Engineer: The target is Gene 25-like lysozyme from Eubacteriales: MSLLGSDLSGEVNLRGDFGCITGLANLEAAIKRRLATPKGALFSHPEYGNPAWELIGENIDEVWVGRVCAALQECLEQEPRIRAIKITPYLYEGERLIRFNIAYQVISEQTAANLVWEVPLSGLS

The starting nanobody, numbered sequentially along its chain: QVQLVESGGGLVQVGGSLRLSCVVSGSLFRFMPVGWYRQAPGKRREMVADIDPDEDTNYAGSVKGRFTISRDNAKKTSYLQMNNVKPEDTGVYYCRLGDSDKYWGQGTQVTVSS

The predicted pose of the binder on its target:
């Protein structure tokens, strides 16, 4: 069974490269969907999703940042196709947001990837 | 409230070394980038070095290989190690917290003499 699908990204490389690109895009989409889904939102799958959503609205301080990092780690650890997950928070006062950089390795491709999960600072006290 | 205090400036001979410190009051220091800037008389303030929370660094070309920026999150402090200093390194050195112009220190004078 292939972990990769297919998609046209242009006709620059071999067909295998297109399939590899499509499969990575499908994995990224699945990870984004998991991150976007609050844990417990799926009744039949109460363990699925991102527990960080329950922390939105609380006061943003160093403890809160640590709890969000732990929640994001828990969410991503449920994805068997990735490893070496590292969550690094960045506070961008000028942009009025805190950005959590999510770095990981894709096991089947032995490649590094990253996503971001952002929280507006409108509630920063 | 966030406050930044630079220290460690002074007189140093050409070819010498000096370490500047920037102590930051604020609970979110470890998640924010820190930058060092300098201003010589009659010149505009220019970037010298910066370091992000991941400890990725950037340097102005004029100081690359001679200066090293670092941070200690436990002490909420950034350091600028200045080695092999040159007369053109003379100026007031400022630290900045964050990615905007909101949080600056008051500066520390560095004077390089022959």
């Amino acid at each position: 069974m292939s972990l990769l699908g297919s998609d046209l990204s242009g006709e620059v490389n071999l067909r295998g490269d297109f399939g590899c690109i499509t499969g990575l895009a499908n994995l990224e989409a699945a990870i984004k969907r998991r991150l976007a889904t609050p844990k417990g939102a799926l009744f039949s799958h109460p363990e699925y999703g991102n527990p960080a959503w329950e922390l939105i609205g609380e006061n943003i301080d160093e403890v809160w940042v640590g709890r969000v990092c732990a929640a994001l780690q828990e969410c991503l650890e449920q994805e068997p196709r990735i490893r070496a997950i590292k969550i690094t928070p960045y506070l961008y006062e000028g942009e009025r947001l805190i950005r959590f950089n999510i770095a990981y390795q894709v096991i089947s491709e032995q490649t590094a990837a990253n996503l971001v999960w952002e929280v507006p600072l409108s509630g920063l006290s | 409230q966030v406050q930044l205090v630079e220290s460690g400036g002074g007189l140093v001979q050409v070819g010498g070394s000096l370490r500047l410190s920037c102590v930051v009051s604020g609970s979110l220091f470890r998640f924010m980038p820190v930058g060092w800037y300098r201003q010589a008389p009659g010149k505009r303030r220019e970037m010298v070095a910066d370091i992000d929370p991941d400890e990725d660094t950037n340097y102005a070309g004029s100081v690359k290989g001679r200066f090293t920026i670092s941070r200690d999150n436990a002490k909420k402090t950034s350091y600028l190690q200045m080695n092999n200093v040159k007369p053109e390194d003379t100026g007031v050195y400022y630290c900045r917290l964050g990615d905007s112009d909101k949080y600056w220190g008051q500066g520390t004078q560095v004077t390089v003499s022959s």

Analyst: Every structure and binding outcome here is a computed prediction, not a measurement.

Engineer: The first candidate changes the binder's serine 27 to asparagine, arginine 30 to lysine, phenylalanine 31 to tryptophan and aspartate 54 to serine. On the target, Ser27 grazes Glu62, Arg30 salt-bridges it, Phe31 packs against Glu62, Val65 and Pro89, and Asp54 hydrogen-bonds to Tyr90. Is the predicted effect on affinity enhancing, neutral or detrimental?

Analyst: Detrimental. No reliable binding pose emerges, and the four edits can't be judged separately.

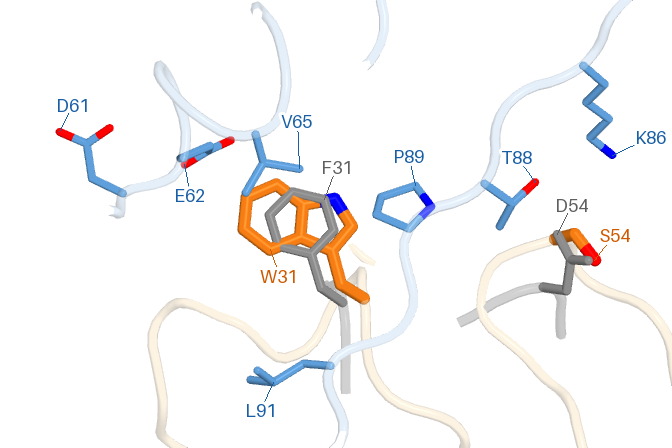
Binder edits phenylalanine 31 to tryptophan and aspartate 54 to serine, with old side chains gray, new ones orange, and target residues including Val65 and Lys86 blue. In every panel, a dashed line is a polar contact in that particular model; the text goes by what most predictions agree on, which may be fewer bonds.

Engineer: Take leucine 28 to phenylalanine, in CDR1. The leucine rests against target Asp61 and Leu91. Does the modelled variant hold on more tightly?

Analyst: Seemingly not; its grip stays similar. Phe28 adds contacts with target Ile60 and Glu62, including a backbone hydrogen bond to Glu62, but binder Arg30 loses its salt bridge. Gain and loss may cancel, and the starting design stays.

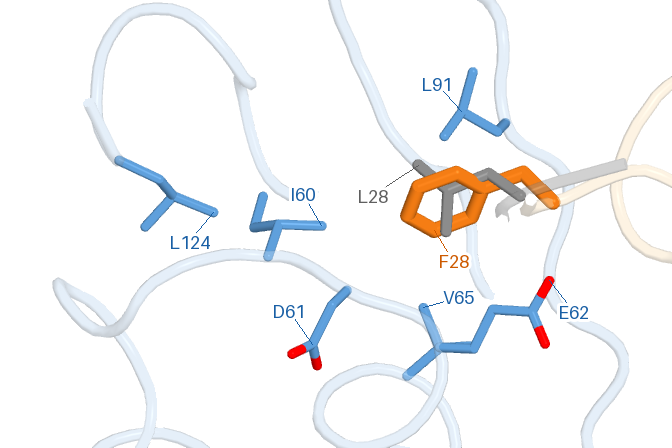
Leucine 28 to phenylalanine, beside target Ile60, Asp61, Glu62 and Leu91.

Engineer: Now combine leucine 28 to phenylalanine with arginine 30 to glutamine, aspartate 56 to asparagine and serine 100 to threonine. Asp56 has no steady contact, and Ser100 hydrogen-bonds to target Glu93. Say whether this raises predicted binding.

Analyst: It does, and this becomes the current lead. Phe28 again hydrogen-bonds through its backbone to target Glu62, while the other three touch the target only lightly. Since Phe28 alone is neutral, at least one companion edit seems to matter.

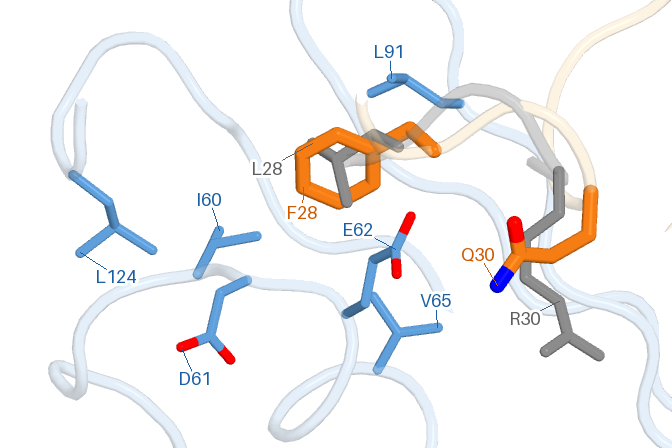
Leucine 28 to phenylalanine and arginine 30 to glutamine, near target Asp61, Glu62 and Leu91.

Engineer: Classify the predicted effect of phenylalanine 31 to tyrosine with methionine 32 to phenylalanine. Besides its packing, Phe31 makes a backbone-to-backbone hydrogen bond with target Leu91, which Met32 also touches.

Analyst: Detrimental. Tyr31 keeps that bond but loses target Glu62, while Phe32 adds contact with target Glu93. The hydroxyl may suit the greasy patch poorly, though either edit could be responsible.

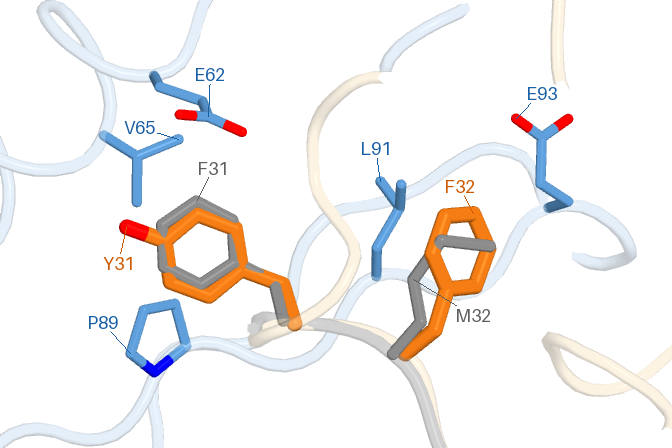
Phenylalanine 31 to tyrosine and methionine 32 to phenylalanine, near target Val65, Pro89 and Glu93.

Engineer: Next are phenylalanine 28 to leucine, glutamine 30 to arginine, threonine 100 to serine and asparagine 58 to aspartate. Phe28 packs on target Asp61, Glu62 and Leu91, Gln30 and Thr100 make glancing contacts, and Asn58 makes no steady one. Is the predicted hold tighter?

Analyst: Seemingly not; it loosens. Arg30's salt bridge and Ser100's hydrogen bond return, but position 28 loses target Glu62. Asp58, though out of contact, also adds negative charge against an acidic target.

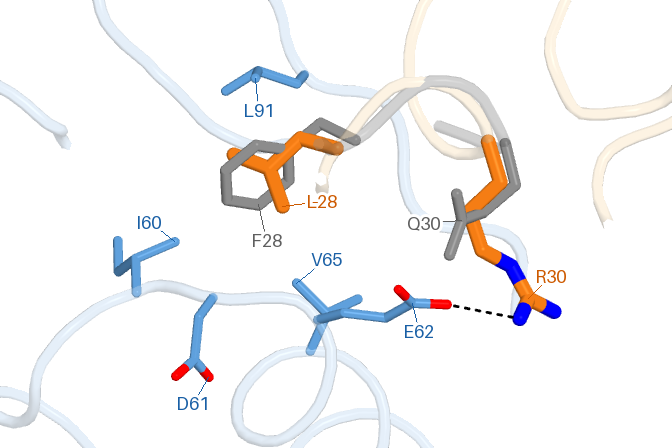
Phenylalanine 28 to leucine and glutamine 30 to arginine, near target Asp61 and Glu62.

Engineer: Consider proline 53 to asparagine and aspartate 99 to glutamate. Pro53, in CDR2, lies against target Tyr90. Asp99, in CDR3, packs on target Tyr92 and hydrogen-bonds to the backbone of Glu93 and Gly94. Say whether predicted binding rises.

Analyst: It doesn't; it falls sharply, with no dependable pose. Losing proline's ring could loosen the packing, or the longer glutamate could overshoot its backbone partners.

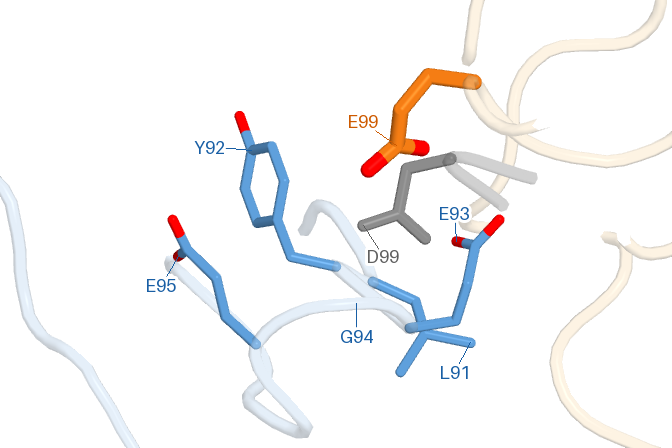
Aspartate 99 to glutamate, beside target Tyr92, Glu93 and Gly94.

Engineer: How would you classify the predicted effect of methionine 32 to lysine? The methionine contacts target Leu91.

Analyst: Enhancing. Lys32 keeps that packing and adds a salt bridge to target Glu93. Its hydrocarbon stem probably stands in for methionine while its charged tip pairs with the acid. The current lead takes this edit.

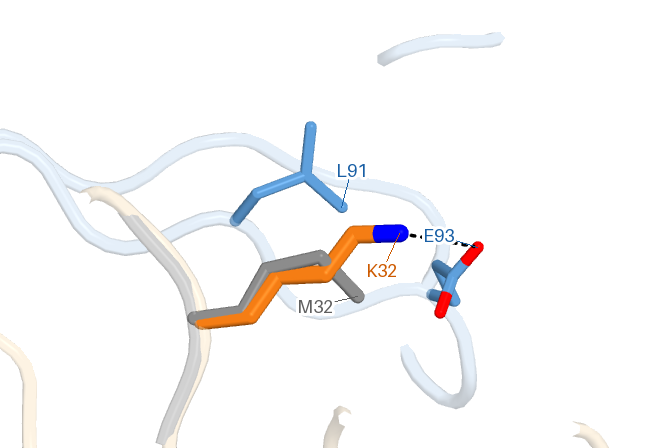
Methionine 32 to lysine, with target Leu91 and Glu93.

Engineer: Try glutamine 30 to arginine with proline 53 to leucine. Gln30 now hydrogen-bonds to target Glu62, and Pro53 still meets target Tyr90. Does the modelled grip tighten?

Analyst: Seemingly not; it loosens greatly, leaving no trustworthy pose. Earlier designs dock with Arg30, so I suspect the proline's loss, though this pair can't prove it.

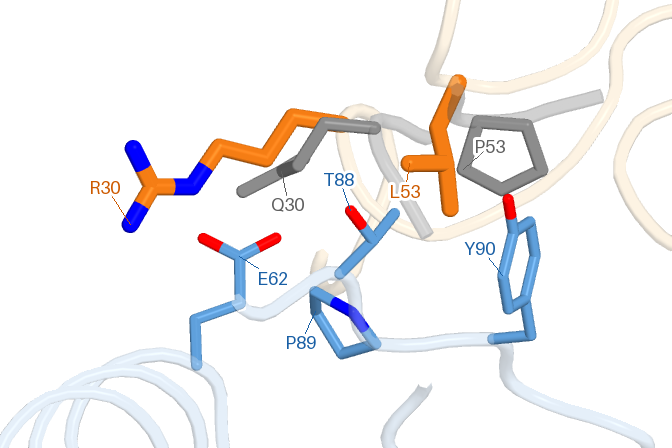
Proline 53 to leucine and glutamine 30 to arginine, near target Tyr90 and Glu62.

Engineer: This candidate has glutamine 30 to arginine, phenylalanine 31 to methionine, aspartate 99 to threonine and tyrosine 103 to histidine. Tyr103 only brushes target Glu93; the others make the contacts already described. Say whether it raises predicted binding.

Analyst: It doesn't; it lowers it greatly. Met31 reaches additional target residues, Tyr90 and Ile98, but Arg30 and Met31 both leave target Glu62, and neither Thr99 nor His103 makes steady contact. Losing the CDR3 anchor plausibly contributes.

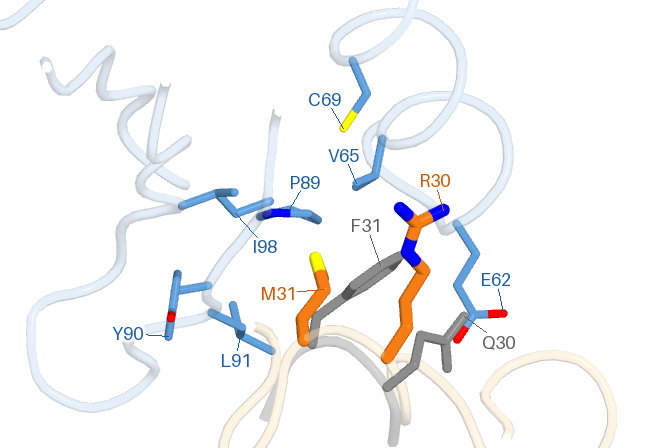
Phenylalanine 31 to methionine and glutamine 30 to arginine, near target Glu62, Cys69, Pro89 and Ile98.

Engineer: Classify the predicted effect of phenylalanine 28 to serine with phenylalanine 31 to leucine. Between them, the rings cover target Asp61, Glu62, Val65, Pro89 and Leu91.

Analyst: Strongly detrimental. Both backbone hydrogen bonds survive, but Ser28 loses all its packing and Leu31 loses target Glu62. Those bonds apparently need side-chain bulk around them.

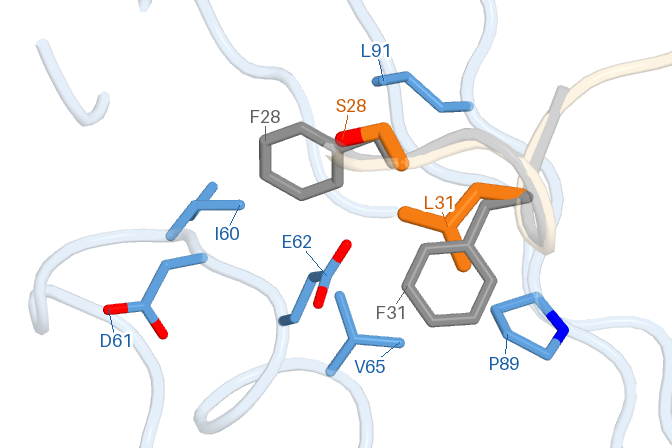
Phenylalanine 31 to leucine and phenylalanine 28 to serine, near target Glu62, Val65 and Leu91.

Engineer: What about phenylalanine 31 to aspartate with proline 53 to threonine? The originals sit on neighbouring target residues, Pro89 and Tyr90. Is a tighter hold predicted?

Analyst: Seemingly not; it is far looser, and the pose is uncertain. Aspartate would put a negative charge against a nonpolar patch beside target Glu62, and the proline's loss may compound that.

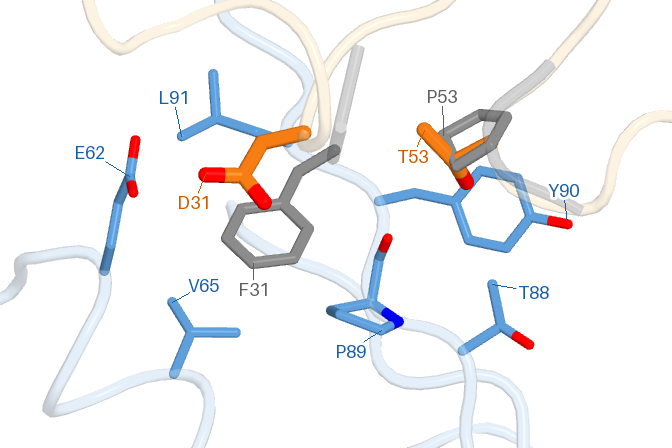
Phenylalanine 31 to aspartate and proline 53 to threonine, overlaid on the earlier pose near target Val65, Pro89 and Tyr90.

Engineer: Next come proline 33 to isoleucine in CDR1 and glutamate 55 to aspartate in CDR2. Neither original steadily touches the target. Say whether predicted binding rises.

Analyst: It does, by a wide margin, and both edits join the current lead. Neither new residue makes steady contact either, so contacts don't explain it. One or both may help the loops adopt their binding shape.

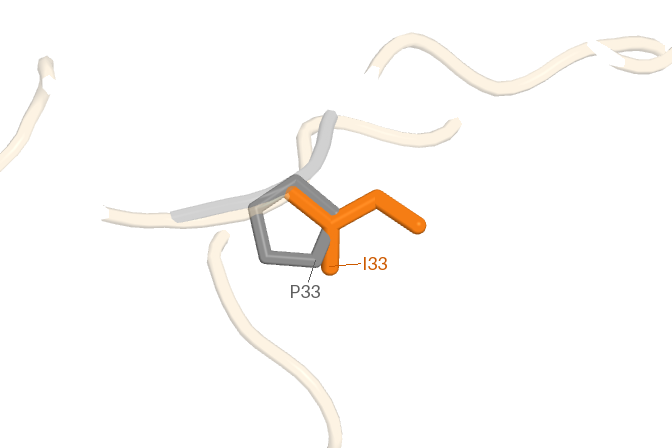
Proline 33 to isoleucine, with no target residue close enough to draw.

Engineer: Classify the predicted effect of phenylalanine 29 to arginine. That ring only skims target Glu62.

Analyst: Strongly detrimental, with no credible pose. So slight a contact can't account for that. Phe29 may instead support CDR1 from within, a role ill suited to a charged side chain.

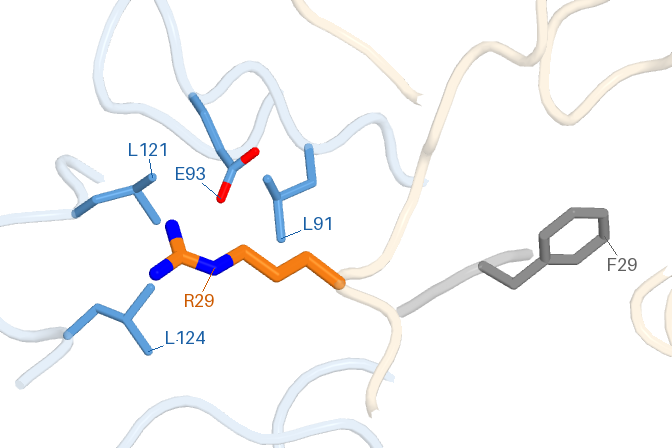
Phenylalanine 29 to arginine, overlaid on the earlier pose near target Leu91, Glu93 and Leu124.

Engineer: Take proline 53 to phenylalanine alone, where the proline packs against target Tyr90. Does the model hold on more tightly?

Analyst: Seemingly not; its grip loosens drastically and no pose is convincing. This isolates position 53. Asparagine, leucine and threonine also accompany lost poses, suggesting that proline's compact, rigid ring is what fits.

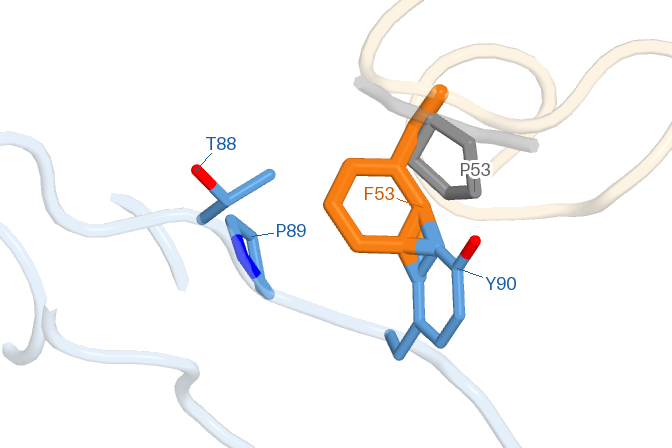
Proline 53 to phenylalanine, beside target Thr88, Pro89 and Tyr90.

Engineer: Now phenylalanine 29 to methionine and phenylalanine 31 to proline. The first skims target Glu62; the second pairs its backbone with target Leu91. Say whether this raises predicted binding.

Analyst: It doesn't; it drops steeply, without a reliable pose. Proline lacks a backbone NH and restricts the chain, which could disrupt that pairing. Met29's share is unknown.

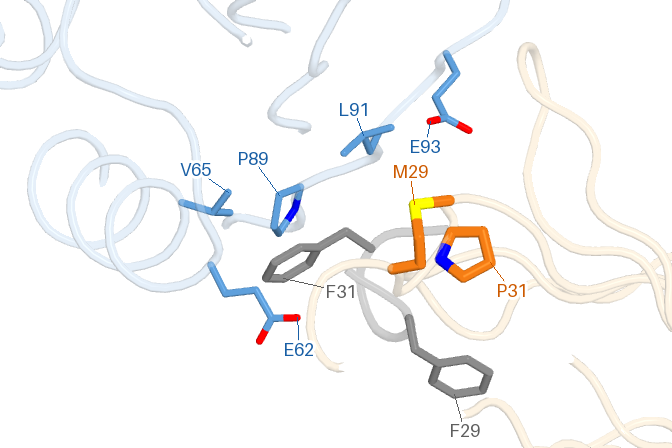
Phenylalanine 31 to proline and phenylalanine 29 to methionine, overlaid on the earlier pose near target Pro89 and Leu91.

Engineer: Classify the predicted effect of serine 27 to isoleucine, lysine 32 to tryptophan, proline 53 to alanine and aspartate 99 to glutamate. The originals meet target Glu62, Glu93, Tyr90 and Tyr92, respectively.

Analyst: Strongly detrimental, with no dependable pose. Tryptophan can't form Lys32's salt bridge, and the proline is gone again, but no single cause can be separated.

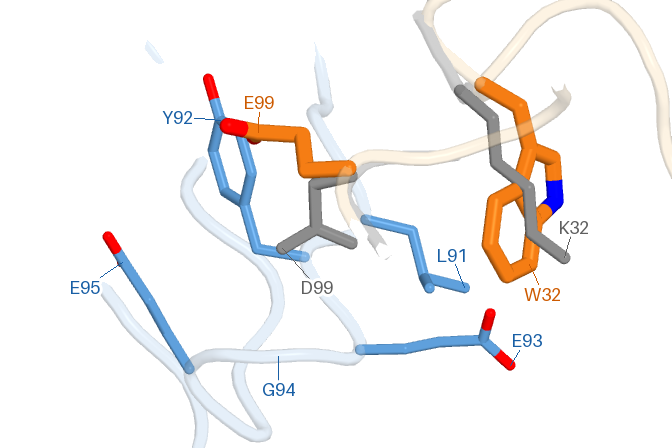
Aspartate 99 to glutamate and lysine 32 to tryptophan, overlaid on the earlier pose near target Tyr92 and Glu93.

Engineer: With serine 27 to valine alone, replacing a faint contact with target Glu62, is the predicted hold tighter?

Analyst: Seemingly not; it stays similar. Val27 packs against that glutamate, but binder Gln30 loses its hydrogen bond to it, perhaps an even trade. The current lead keeps serine.

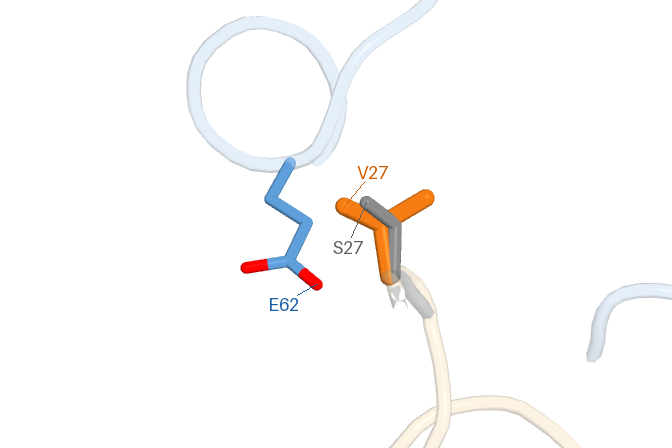
Serine 27 to valine, beside target Glu62.

Engineer: Say whether aspartate 54 to tryptophan raises predicted binding. The aspartate now salt-bridges target Lys86 and packs against Thr88.

Analyst: It doesn't; it lowers it. Trp54 packs on target Thr88, Tyr90 and Asn101 and hydrogen-bonds to Thr88's backbone. But the salt bridge goes, as do hydrogen bonds from binder Gln30 and Asp52. Extra bulk apparently can't repay those losses.

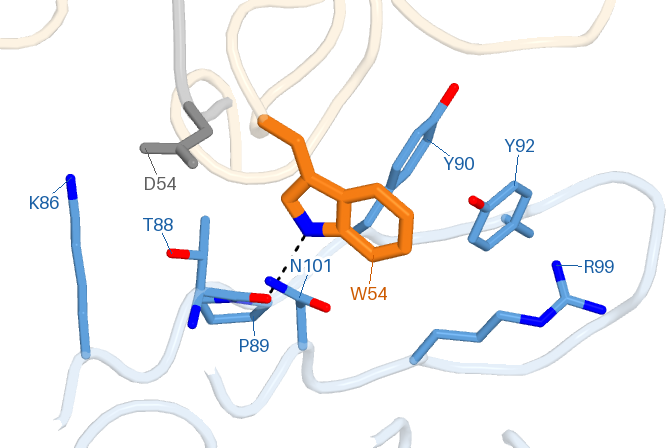
Aspartate 54 to tryptophan, near target Lys86, Thr88, Tyr90 and Asn101.

Engineer: Classify the predicted effect of phenylalanine 28 to leucine with asparagine 56 to serine. Phe28 packs on target Asp61, Glu62 and Leu91, and Asn56 grazes Tyr90.

Analyst: Detrimental. Leu28 keeps those partners but loses the backbone hydrogen bond, and Ser56 makes no steady contact. Binder Asp54 also trades its salt bridge for a hydrogen bond to target Tyr90, while binder Asp52 loses its own. Either edit could be responsible.

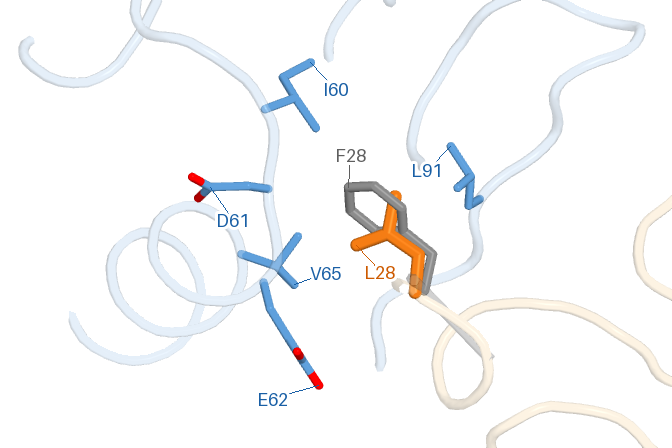
Phenylalanine 28 to leucine, near target Asp61, Glu62 and Leu91.

Engineer: Which design comes out best overall?

Analyst: The current lead, carrying Phe28, Gln30, Lys32, Ile33, Asp55, Asn56 and Thr100. It has a confidently modelled interface and far better predicted binding than the start: QVQLVESGGGLVQVGGSLRLSCVVSGSFFQFKIVGWYRQAPGKRREMVADIDPDDNTNYAGSVKGRFTISRDNAKKTSYLQMNNVKPEDTGVYYCRLGDTDKYWGQGTQVTVSS

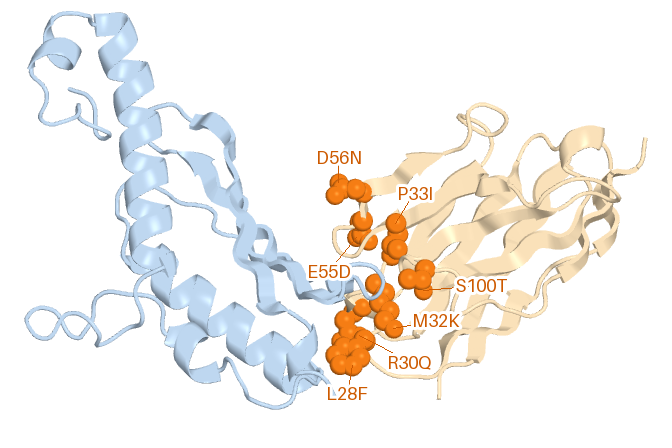
The final complex, with the target pale blue, the binder pale orange and the changed side chains as orange spheres.

Engineer: What does this target want from a binder?

Analyst: The predictions favor a grip on its Lys86 to Tyr92 strand, the following loop, and the patch around Glu62 and Val65. In CDR1, that means phenylalanines at 28 and 31 for packing and backbone hydrogen bonds, Gln30 bonding to target Glu62, and Lys32 pairing with target Glu93. In CDR2, they favor Asp52 and rigid Pro53 against target Tyr90, with Asp54 facing target Lys86. In CDR3, short Asp99 anchors to the target's loop backbone. Ile33 and Asp55 are favored as a pair despite lacking steady contacts.

They argue against replacing Pro53, putting a charge at 29 or swapping Asp54 for a bulky ring. Every candidate altering Phe31 or Asp99 also fares worse, though always alongside other edits. Added contacts seem to help little when they cost existing hydrogen bonds or salt bridges.